# Substitutions in a nanobody against 2-hydroxychromene-2-carboxylate isomerase

The target is 2-hydroxychromene-2-carboxylate isomerase from an Alphaproteobacteria bacterium.

Target sequence: MSDDKRYIDYYFCLNSPWVYLAQKRLEEIASNNQATIRYFPVDLREMMLRLIGHDDPPARSDLHKAYGKLEMQRWAKRYGLPLSEKPDYYPVSQKRAACMVAAADRFGWDPAPLVFALPRACWAEDRDINDWKTLTAIAEECGFPGDVLVQAAQDSAVLEEFEDNTNRALDRGVFGIPSYVLDGEIFWGQDRLEFLDFRLTEAA

Starting nanobody, numbered sequentially along the chain: EVQLVESGGGLVQAGGSLRLSCAASGSISSANALGWYRQAPGKQRVVVASINSGGITIYSNSVKGRFTISRDNAKNTVYLQMNSLKPEDTAVYYCWLWAPSGRQYWGQGTQVTVSS

The two are predicted to dock like this:
């Protein structure tokens, strides 16, 4: 076996519709190119605070918001995925969900099912991903021992790992999510997955 | 399939210690996780300690610092050392194994009773 495995370092948040919509495509790109995805959930609000001195999202015009909504529906249709126009629990803190993913990773369990199911719960199922009982149920639906994972997600070592992910993202030049990093090259936005795929194929 | 048999339960005074053992009928080395749950009378079964294949452990806050989970892959056995026992620790303790297939296996349980 070779030591030259290709890694896609993935920086993301669990309340993002783009993380939901693109997860299966990201997995397909990785699989087709024998690349391994490494999952780094990050604290976007903390990133913004450190990058620009505040954590308020920039105001977007009504025209930009309408285009963003159009793009979400366009991509949802392209991927054949359900999408709520007005999710019942958005905006929602993603920190507990992020710690569920970090806990799975720390325990050596593949977090990919969670990275898909958690934002789907928010954007397609009208579920509260800040609620521990809901998080337990989602973990069980993904085939995890939900109560073990919820207990792990509250461990100080997992919280520290979540904070370290954010520090590491900033050190690597990540400034927004979702971001995919291959050999130090950043691809920002799920609509840049085609360039990630091209870059992986080009190196083959 | 995997069978799990607990032993080492009993009656103990508050402040005392017990060591629970769980013998598995097959190899535990590839299990996703092993652990101990407990169920107090009239309550739901809850996880108190777990350990993955790499030796990473997680404890509930109520037992952290007092209980230690360990495993012996050569003997296909998982242990729970319980120190500084309190009456609140009174429960049936169940061994648990999460197999690579995704299936979960449970032992029959062993009673731990902590008296004041």
């Amino acid at each position: 076996m070779s030591d030259d495995k290709r890694y896609i370092d993935y920086y993301f948040c669990l309340n993002s519709p783009w993380v939901y919509l693109a997860q299966k495509r990201l997995e397909e790109i990785a699989s087709n190119n024998q690349a391994t995805i490494r999952y780094f959930p990050v604290d976007l609000r903390e990133m913004m605070l450190r990058l620009i001195g505040h954590d308020d999202p920039p105001a977007r015009s009504d025209l930009h918001k309408a285009y963003g909504k159009l793009e979400m529906q366009r991509w949802a249709k392209r991927y054949g995925l359900p999408l709520s126009e007005k999710p019942d629990y958005y905006p929602v803190s993603q920190k507990r969900a992020a710690c569920m993913v970090a806990a799975a990773d720390r325990f050596g369990w593949d977090p990919a099912p969670l990275v898909f199911a958690l934002p789907r719960a928010c954007w397609a199922e009208d579920r509260d991903i800040n609620d521990w009982k809901t998080l337990t149920a989602i973990a069980e639906e993904c085939g995890f021992p939900g109560d073990v994972l919820v207990q792990a997600a509250q461990d100080s070592a997992v919280l520290e790992e979540f904070e370290d992910n954010t520090n590491r993202a900033l050190d690597r030049g990540v400034f927004g999510i979702p971001s995919y990093v291959l050999d130090g090259e950043i691809f920002w936005g799920q609509d840049r997955l085609e360039f990630l795929d091209f870059r992986l194929t080009e190196a083959a | 399939e995997v069978q799990l048999v607990e032993s080492g339960g009993g009656l103990v005074q508050a402040g005392g210690s017990l060591r629970l053992s769980c013998a598995a009928s097959g190899s535990i080395s590839s299990a996703n996780a092993l652990g101990w749950y407990r169920q107090a009378p009239g309550k739901q079964r809850v996880v108190v300690a777990s350990i993955n294949s790499g030796g990473i452990t997680i404890y509930s806050n109520s037992v952290k610092g007092r209980f230690t989970i360990s495993r012996d892959n050569a003997k296909n056995t998982v242990y729970l050392q319980m120190n500084s026992l309190k009456p609140e620790d009174t429960a049936v303790y169940y061994c648990w194994l999460w197999a690579p297939s995704g299936r979960q296996y449970w032992g029959q349980g062993t009673q731990v009773t902590v008296s004041s």

All structures and changes in binding described here are computed predictions, not measurements.

## Round 1. Binder positions 56 and 58

With the starting design as the reference, valine in place of Ile56 and phenylalanine in place of Ile58 sharply lower predicted affinity. Both isoleucines lie in CDR2, Ile56 against target Arg106 and Phe107, and Ile58 against target Phe107, Gln151 and Ala152. The variant has no reliable modelled placement, and the effects of shortening one side chain and enlarging the other cannot be separated. Neither substitution is kept.

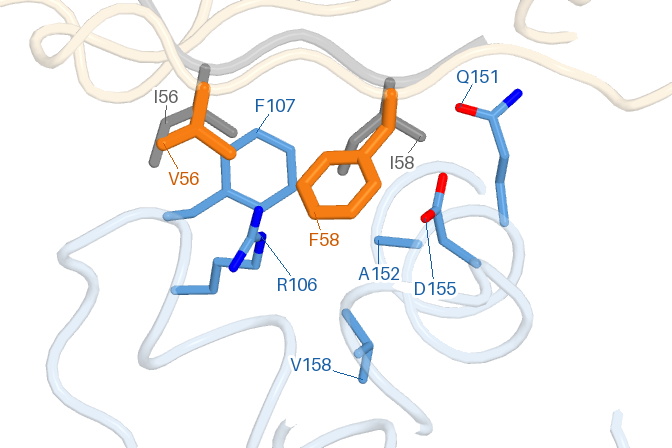
Valine in place of Ile56 and phenylalanine in place of Ile58, with old side chains gray, new ones orange, and target Arg106, Phe107, Gln151, Ala152, Asp155 and Val158 blue. Each close-up shows one of several predicted models, with close polar atoms joined by dashes; the text counts only contacts that most of the models share.

## Round 2. Binder position 98

Methionine in place of Trp98, in CDR3, appears highly unfavorable to predicted binding. The tryptophan rests on target Trp109, Phe144 and Pro145, whereas the methionine variant cannot be positioned with confidence. A flexible chain may be a poor replacement for a flat ring against these cyclic side chains. The reference stands.

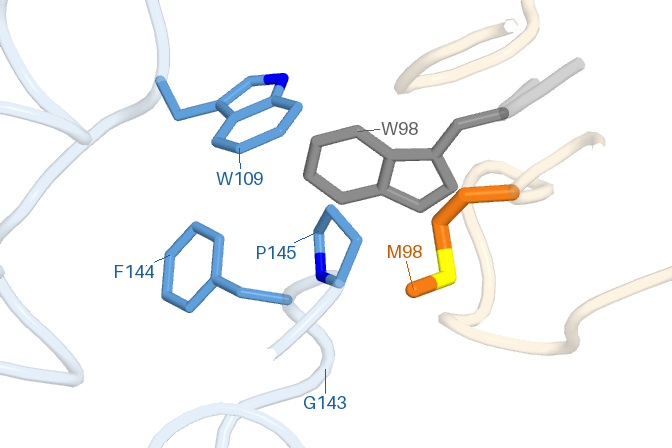
Methionine in place of Trp98, with target Trp109, Gly143, Phe144 and Pro145.

## Round 3. Binder position 98

With phenylalanine in place of Trp98, the binder is predicted to hold the target more firmly. The smaller ring keeps contact with target Trp109 and Pro145 but not Phe144. It may fit more easily while preserving an aromatic face, although the contacts alone do not explain the gain. The Phe98 design becomes the reference.

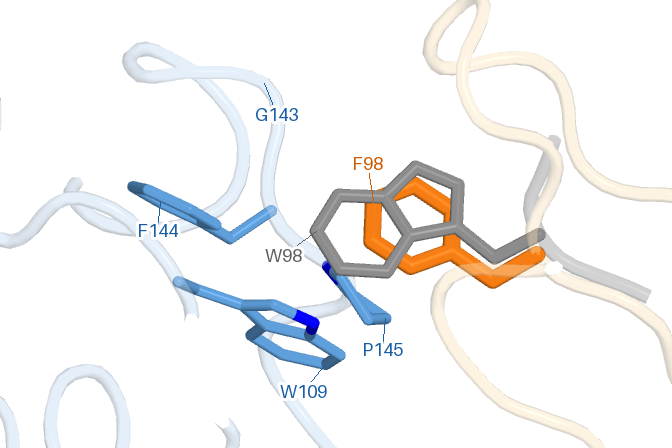
Phenylalanine in place of Trp98, with target Trp109, Gly143, Phe144 and Pro145.

## Round 4. Binder positions 96 and 98

Tyrosine in place of both Trp96 and Phe98 produces much weaker modelled binding. In the reference CDR3, Trp96 covers target Pro145 and Val148, and Phe98 meets target Trp109 and Pro145. No dependable complex emerges for the variant. Hydroxyl groups may be costly to bury on this nonpolar patch, but this round isolates neither substitution, and both are dropped.

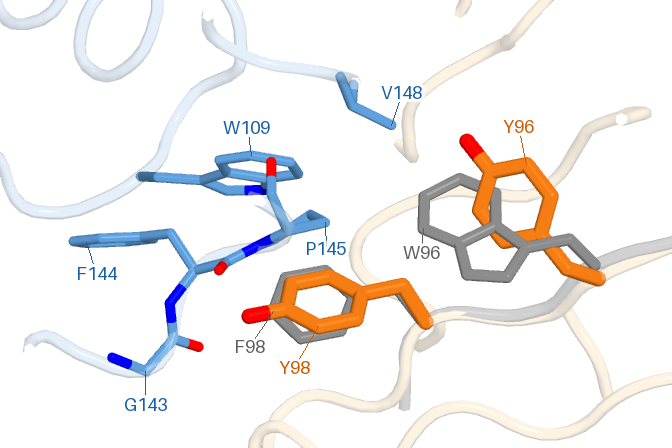
Tyrosine in place of Trp96 and Phe98, overlaid on the reference pose, with target Trp109, Phe144, Pro145 and Val148.

## Round 5. Binder position 98

Relative to the reference, tyrosine in place of Phe98 alone lowers predicted affinity. The ring still contacts target Trp109 and Pro145, and the residue gains a hydrogen bond to the backbone of target Gly143. That bond may not repay the cost of stripping water from the hydroxyl. The loss is smaller than in round 4, suggesting that binder Tyr96 adds to the penalty there. Phe98 stays.

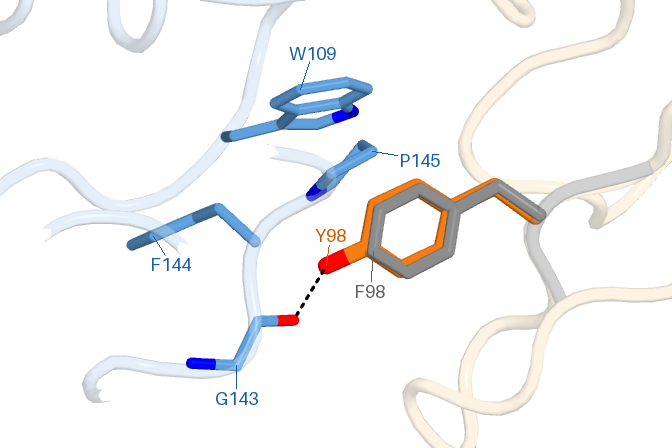
Tyrosine in place of Phe98, with target Trp109, Gly143, Phe144 and Pro145.

## Round 6. Binder position 52

Arginine in place of Asn52, in CDR2, seems strongly detrimental to computed binding. The asparagine lies against target Phe107 and hydrogen-bonds to its backbone. With arginine, the binder's placement is uncertain. A long, charged side chain probably cannot reproduce the close fit of a short amide. The reference is unchanged.

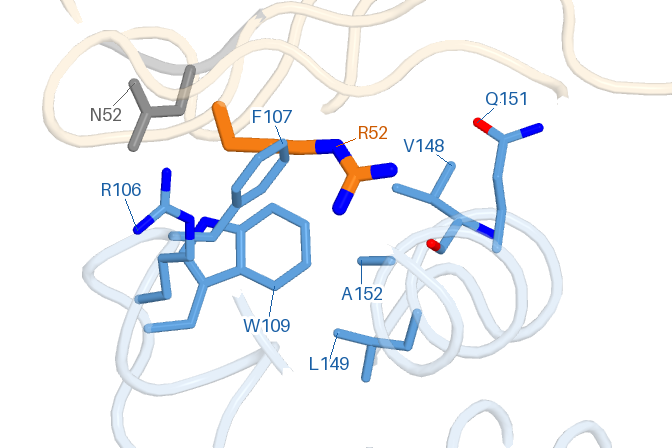
Arginine in place of Asn52, overlaid on the reference pose, with target residues including Arg106, Phe107, Trp109 and Val148.

## Round 7. Binder positions 52 and 56

With tyrosine in place of Asn52 and threonine in place of Ile56, the binder is expected to hold the target far less firmly. Tyr52 reaches target Phe107, Trp109 and Val148 but lacks the backbone hydrogen bond, while Thr56 keeps target Phe107 and loses Arg106. Binder Ala33, Val47 and Ile58 also lose contact with target Trp109, Val148 and Ala152, respectively. The bulky tyrosine may displace its neighbors, though the threonine could also contribute. Neither is retained.

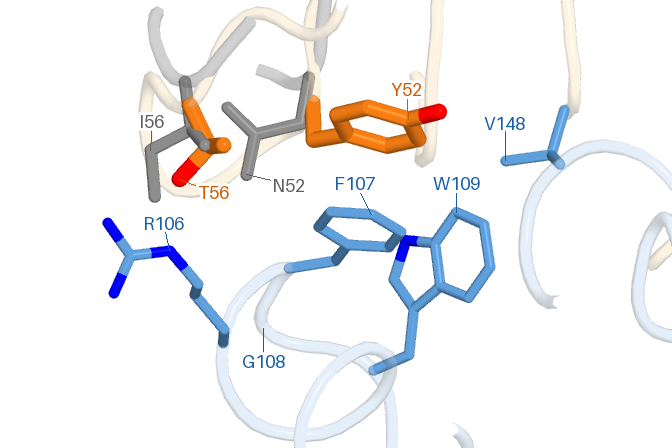
Tyrosine in place of Asn52 and threonine in place of Ile56, with target Arg106, Phe107, Trp109 and Val148.

## Round 8. Binder position 104

Arginine in place of Gln104, in CDR3, leaves predicted binding essentially unaltered. The glutamine only grazes target Pro145. Arginine settles against that proline, forms a salt bridge with target Glu140 and hydrogen-bonds to the backbone of target Phe144. The cost of desolvating and ordering a flexible, charged side chain may offset these additions. The reference keeps Gln104.

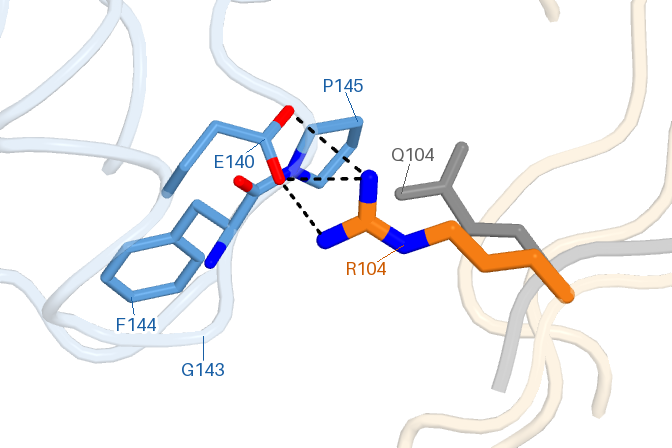
Arginine in place of Gln104, with target Glu140, Gly143, Phe144 and Pro145.

## Round 9. Binder position 98

Against the reference, leucine in place of Phe98 greatly lowers computed affinity. Leucine still touches target Trp109 and Pro145, and binder Ala33 gains contact with target Phe107, so the contacts do not account for the loss. Together with the methionine result, this suggests that the site needs an aromatic ring as well as hydrophobicity. Phe98 is retained.

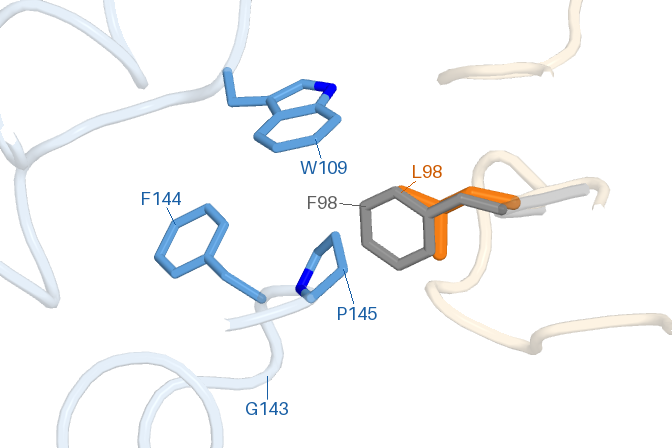
Leucine in place of Phe98, with target Trp109, Gly143, Phe144 and Pro145.

## Round 10. Binder position 96

Phenylalanine in place of Trp96 appears very unfavorable to modelled binding. The indole spans target Pro145 and Val148, and without it no trustworthy arrangement of the complex is found. The exchange that helps at binder position 98 thus fails here, perhaps because this site needs the larger ring surface. Trp96 stays.

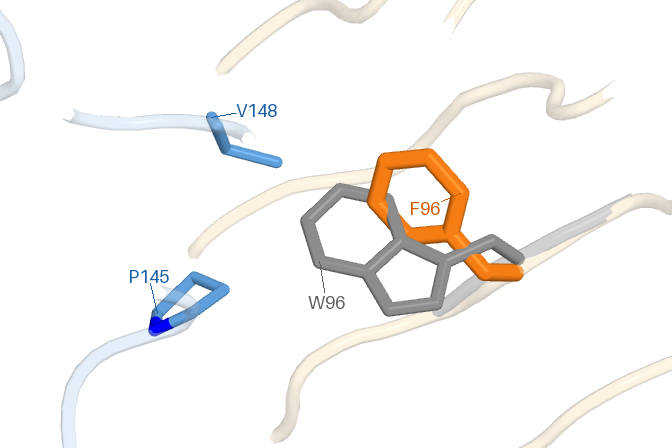
Phenylalanine in place of Trp96, overlaid on the reference pose, with target Pro145 and Val148.

## Round 11. Binder positions 33 and 50

With lysine in place of Ala33 and methionine in place of Ser50, the binder's predicted hold on the target is far weaker. In the reference, Ala33 of CDR1 contacts target Trp109, and Ser50 of CDR2 just brushes target Phe107, Val148 and Gln151. The variant's binding geometry is unresolved. Either long side chain could crowd the interface, and neither is carried forward.

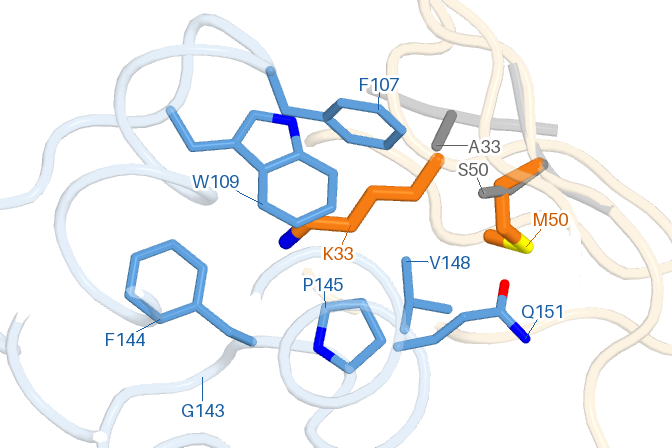
Lysine in place of Ala33 and methionine in place of Ser50, overlaid on the reference pose, with target Phe107, Trp109, Val148 and Gln151.

## Round 12. Binder position 58

Asparagine in place of Ile58 produces much weaker predicted binding. It preserves the contacts with target Phe107, Gln151 and Ala152 and adds hydrogen bonds to target Asp155 and the Ala152 backbone. The likely reading is that these bonds cannot compensate for losing a hydrophobic side chain beside target Phe107. The reference keeps Ile58.

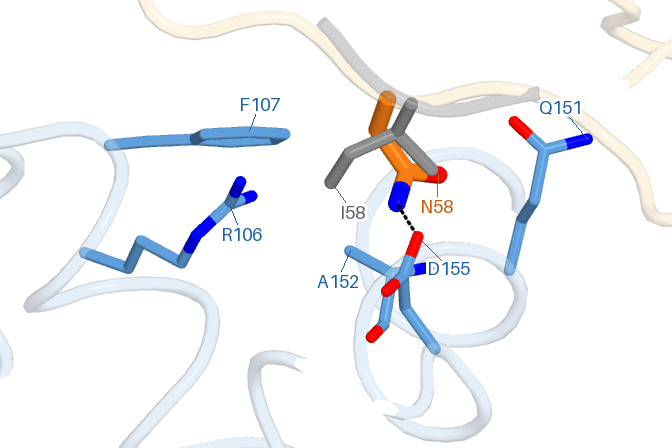
Asparagine in place of Ile58, with target Phe107, Gln151, Ala152 and Asp155.

## Round 13. Binder positions 52 and 58

Compared with the reference, aspartate in place of Asn52 and glycine in place of Ile58 steeply lower expected affinity. The variant yields no credible pose. Aspartate lacks the amide donor that may bond to the backbone of target Phe107, and glycine removes the side chain lying on target Phe107, Gln151 and Ala152. Either could explain the loss, and both are discarded.

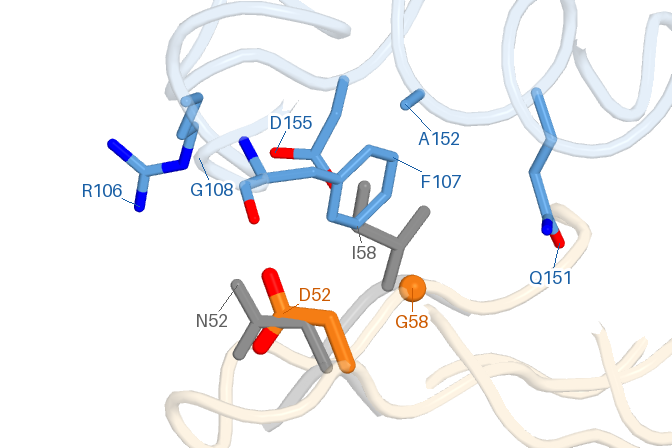
Aspartate in place of Asn52 and glycine in place of Ile58, with target Phe107, Gly108, Gln151 and Ala152.

## Round 14. Binder positions 32 and 50

Lysine in place of Asn32 and threonine in place of Ser50 together seem favorable to predicted binding. In CDR1, Lys32 keeps the asparagine's packing and backbone hydrogen bond with target Trp109. Thr50, larger by a methyl group, sits against target Phe107 and Val148, which serine only skims. Meanwhile, binder Ile56 loses target Phe107, and binder Ile58 loses target Gln151. The methyl may fill a small gap, but neither substitution is tested alone. Both enter the new reference.

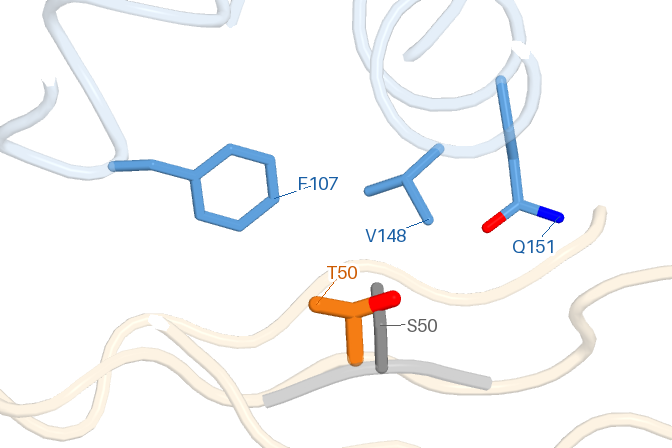
Threonine in place of Ser50, with target Phe107, Val148 and Gln151.

## Round 15. Binder position 56

With phenylalanine in place of Ile56, the modelled binder holds the target more firmly. The reference isoleucine contacts only target Arg106, whereas the ring also reaches target Phe107 and Ala157. Binder Ile58 regains target Gln151, and binder Phe98 picks up target Phe144. A broad aromatic face plausibly suits the neighboring arginine and nonpolar side chains. Phe56 is kept.

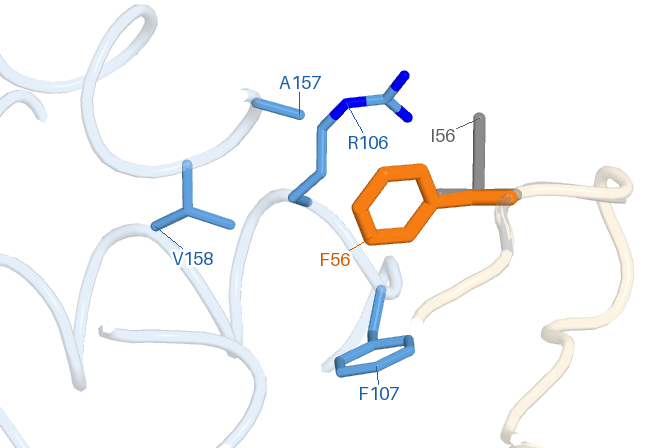
Phenylalanine in place of Ile56, with target Arg106, Phe107, Ala157 and Val158.

## Resulting design and target preferences

The best design overall carries Lys32, Thr50, Phe56 and Phe98. Its predicted binding is far better than that of the starting nanobody, and its interface is modelled with confidence.

Final sequence: EVQLVESGGGLVQAGGSLRLSCAASGSISSAKALGWYRQAPGKQRVVVATINSGGFTIYSNSVKGRFTISRDNAKNTVYLQMNSLKPEDTAVYYCWLFAPSGRQYWGQGTQVTVSS

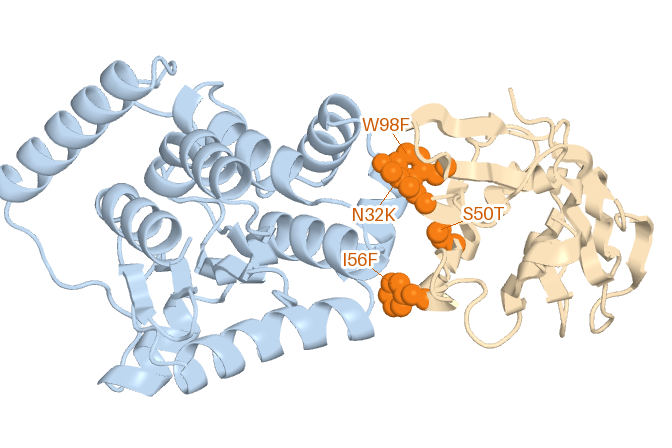
The final complex, with the target pale blue, the binder pale orange and side chains that differ from the start as orange spheres.

The predictions favor closely fitted, largely nonpolar packing around target Phe107, Trp109, Pro145 and Val148. In the binder's CDR3, this means tryptophan at 96 and phenylalanine at 98. In CDR2, it means a short amide at 52 for the target Phe107 backbone, an aromatic ring at 56 and hydrophobic isoleucine at 58. Threonine at 50 and lysine at 32 are supported only as a pair.

The binder's framework supplies further contacts, none tested by substitution: Tyr37 hydrogen-bonds to target Asp147, Val47 meets target Val148 and Gln151, and Lys64 forms a salt bridge with target Asp155.

On the binder, the predictions disfavor nonaromatic or hydroxyl-bearing replacements at 98, a smaller ring at 96, arginine at 52 and asparagine at 58, as well as long side chains at 33 and 50 together. They also give little reason to pursue extra polar bonds for their own sake, since those added at 58, 98 and 104 bring no gain in predicted affinity.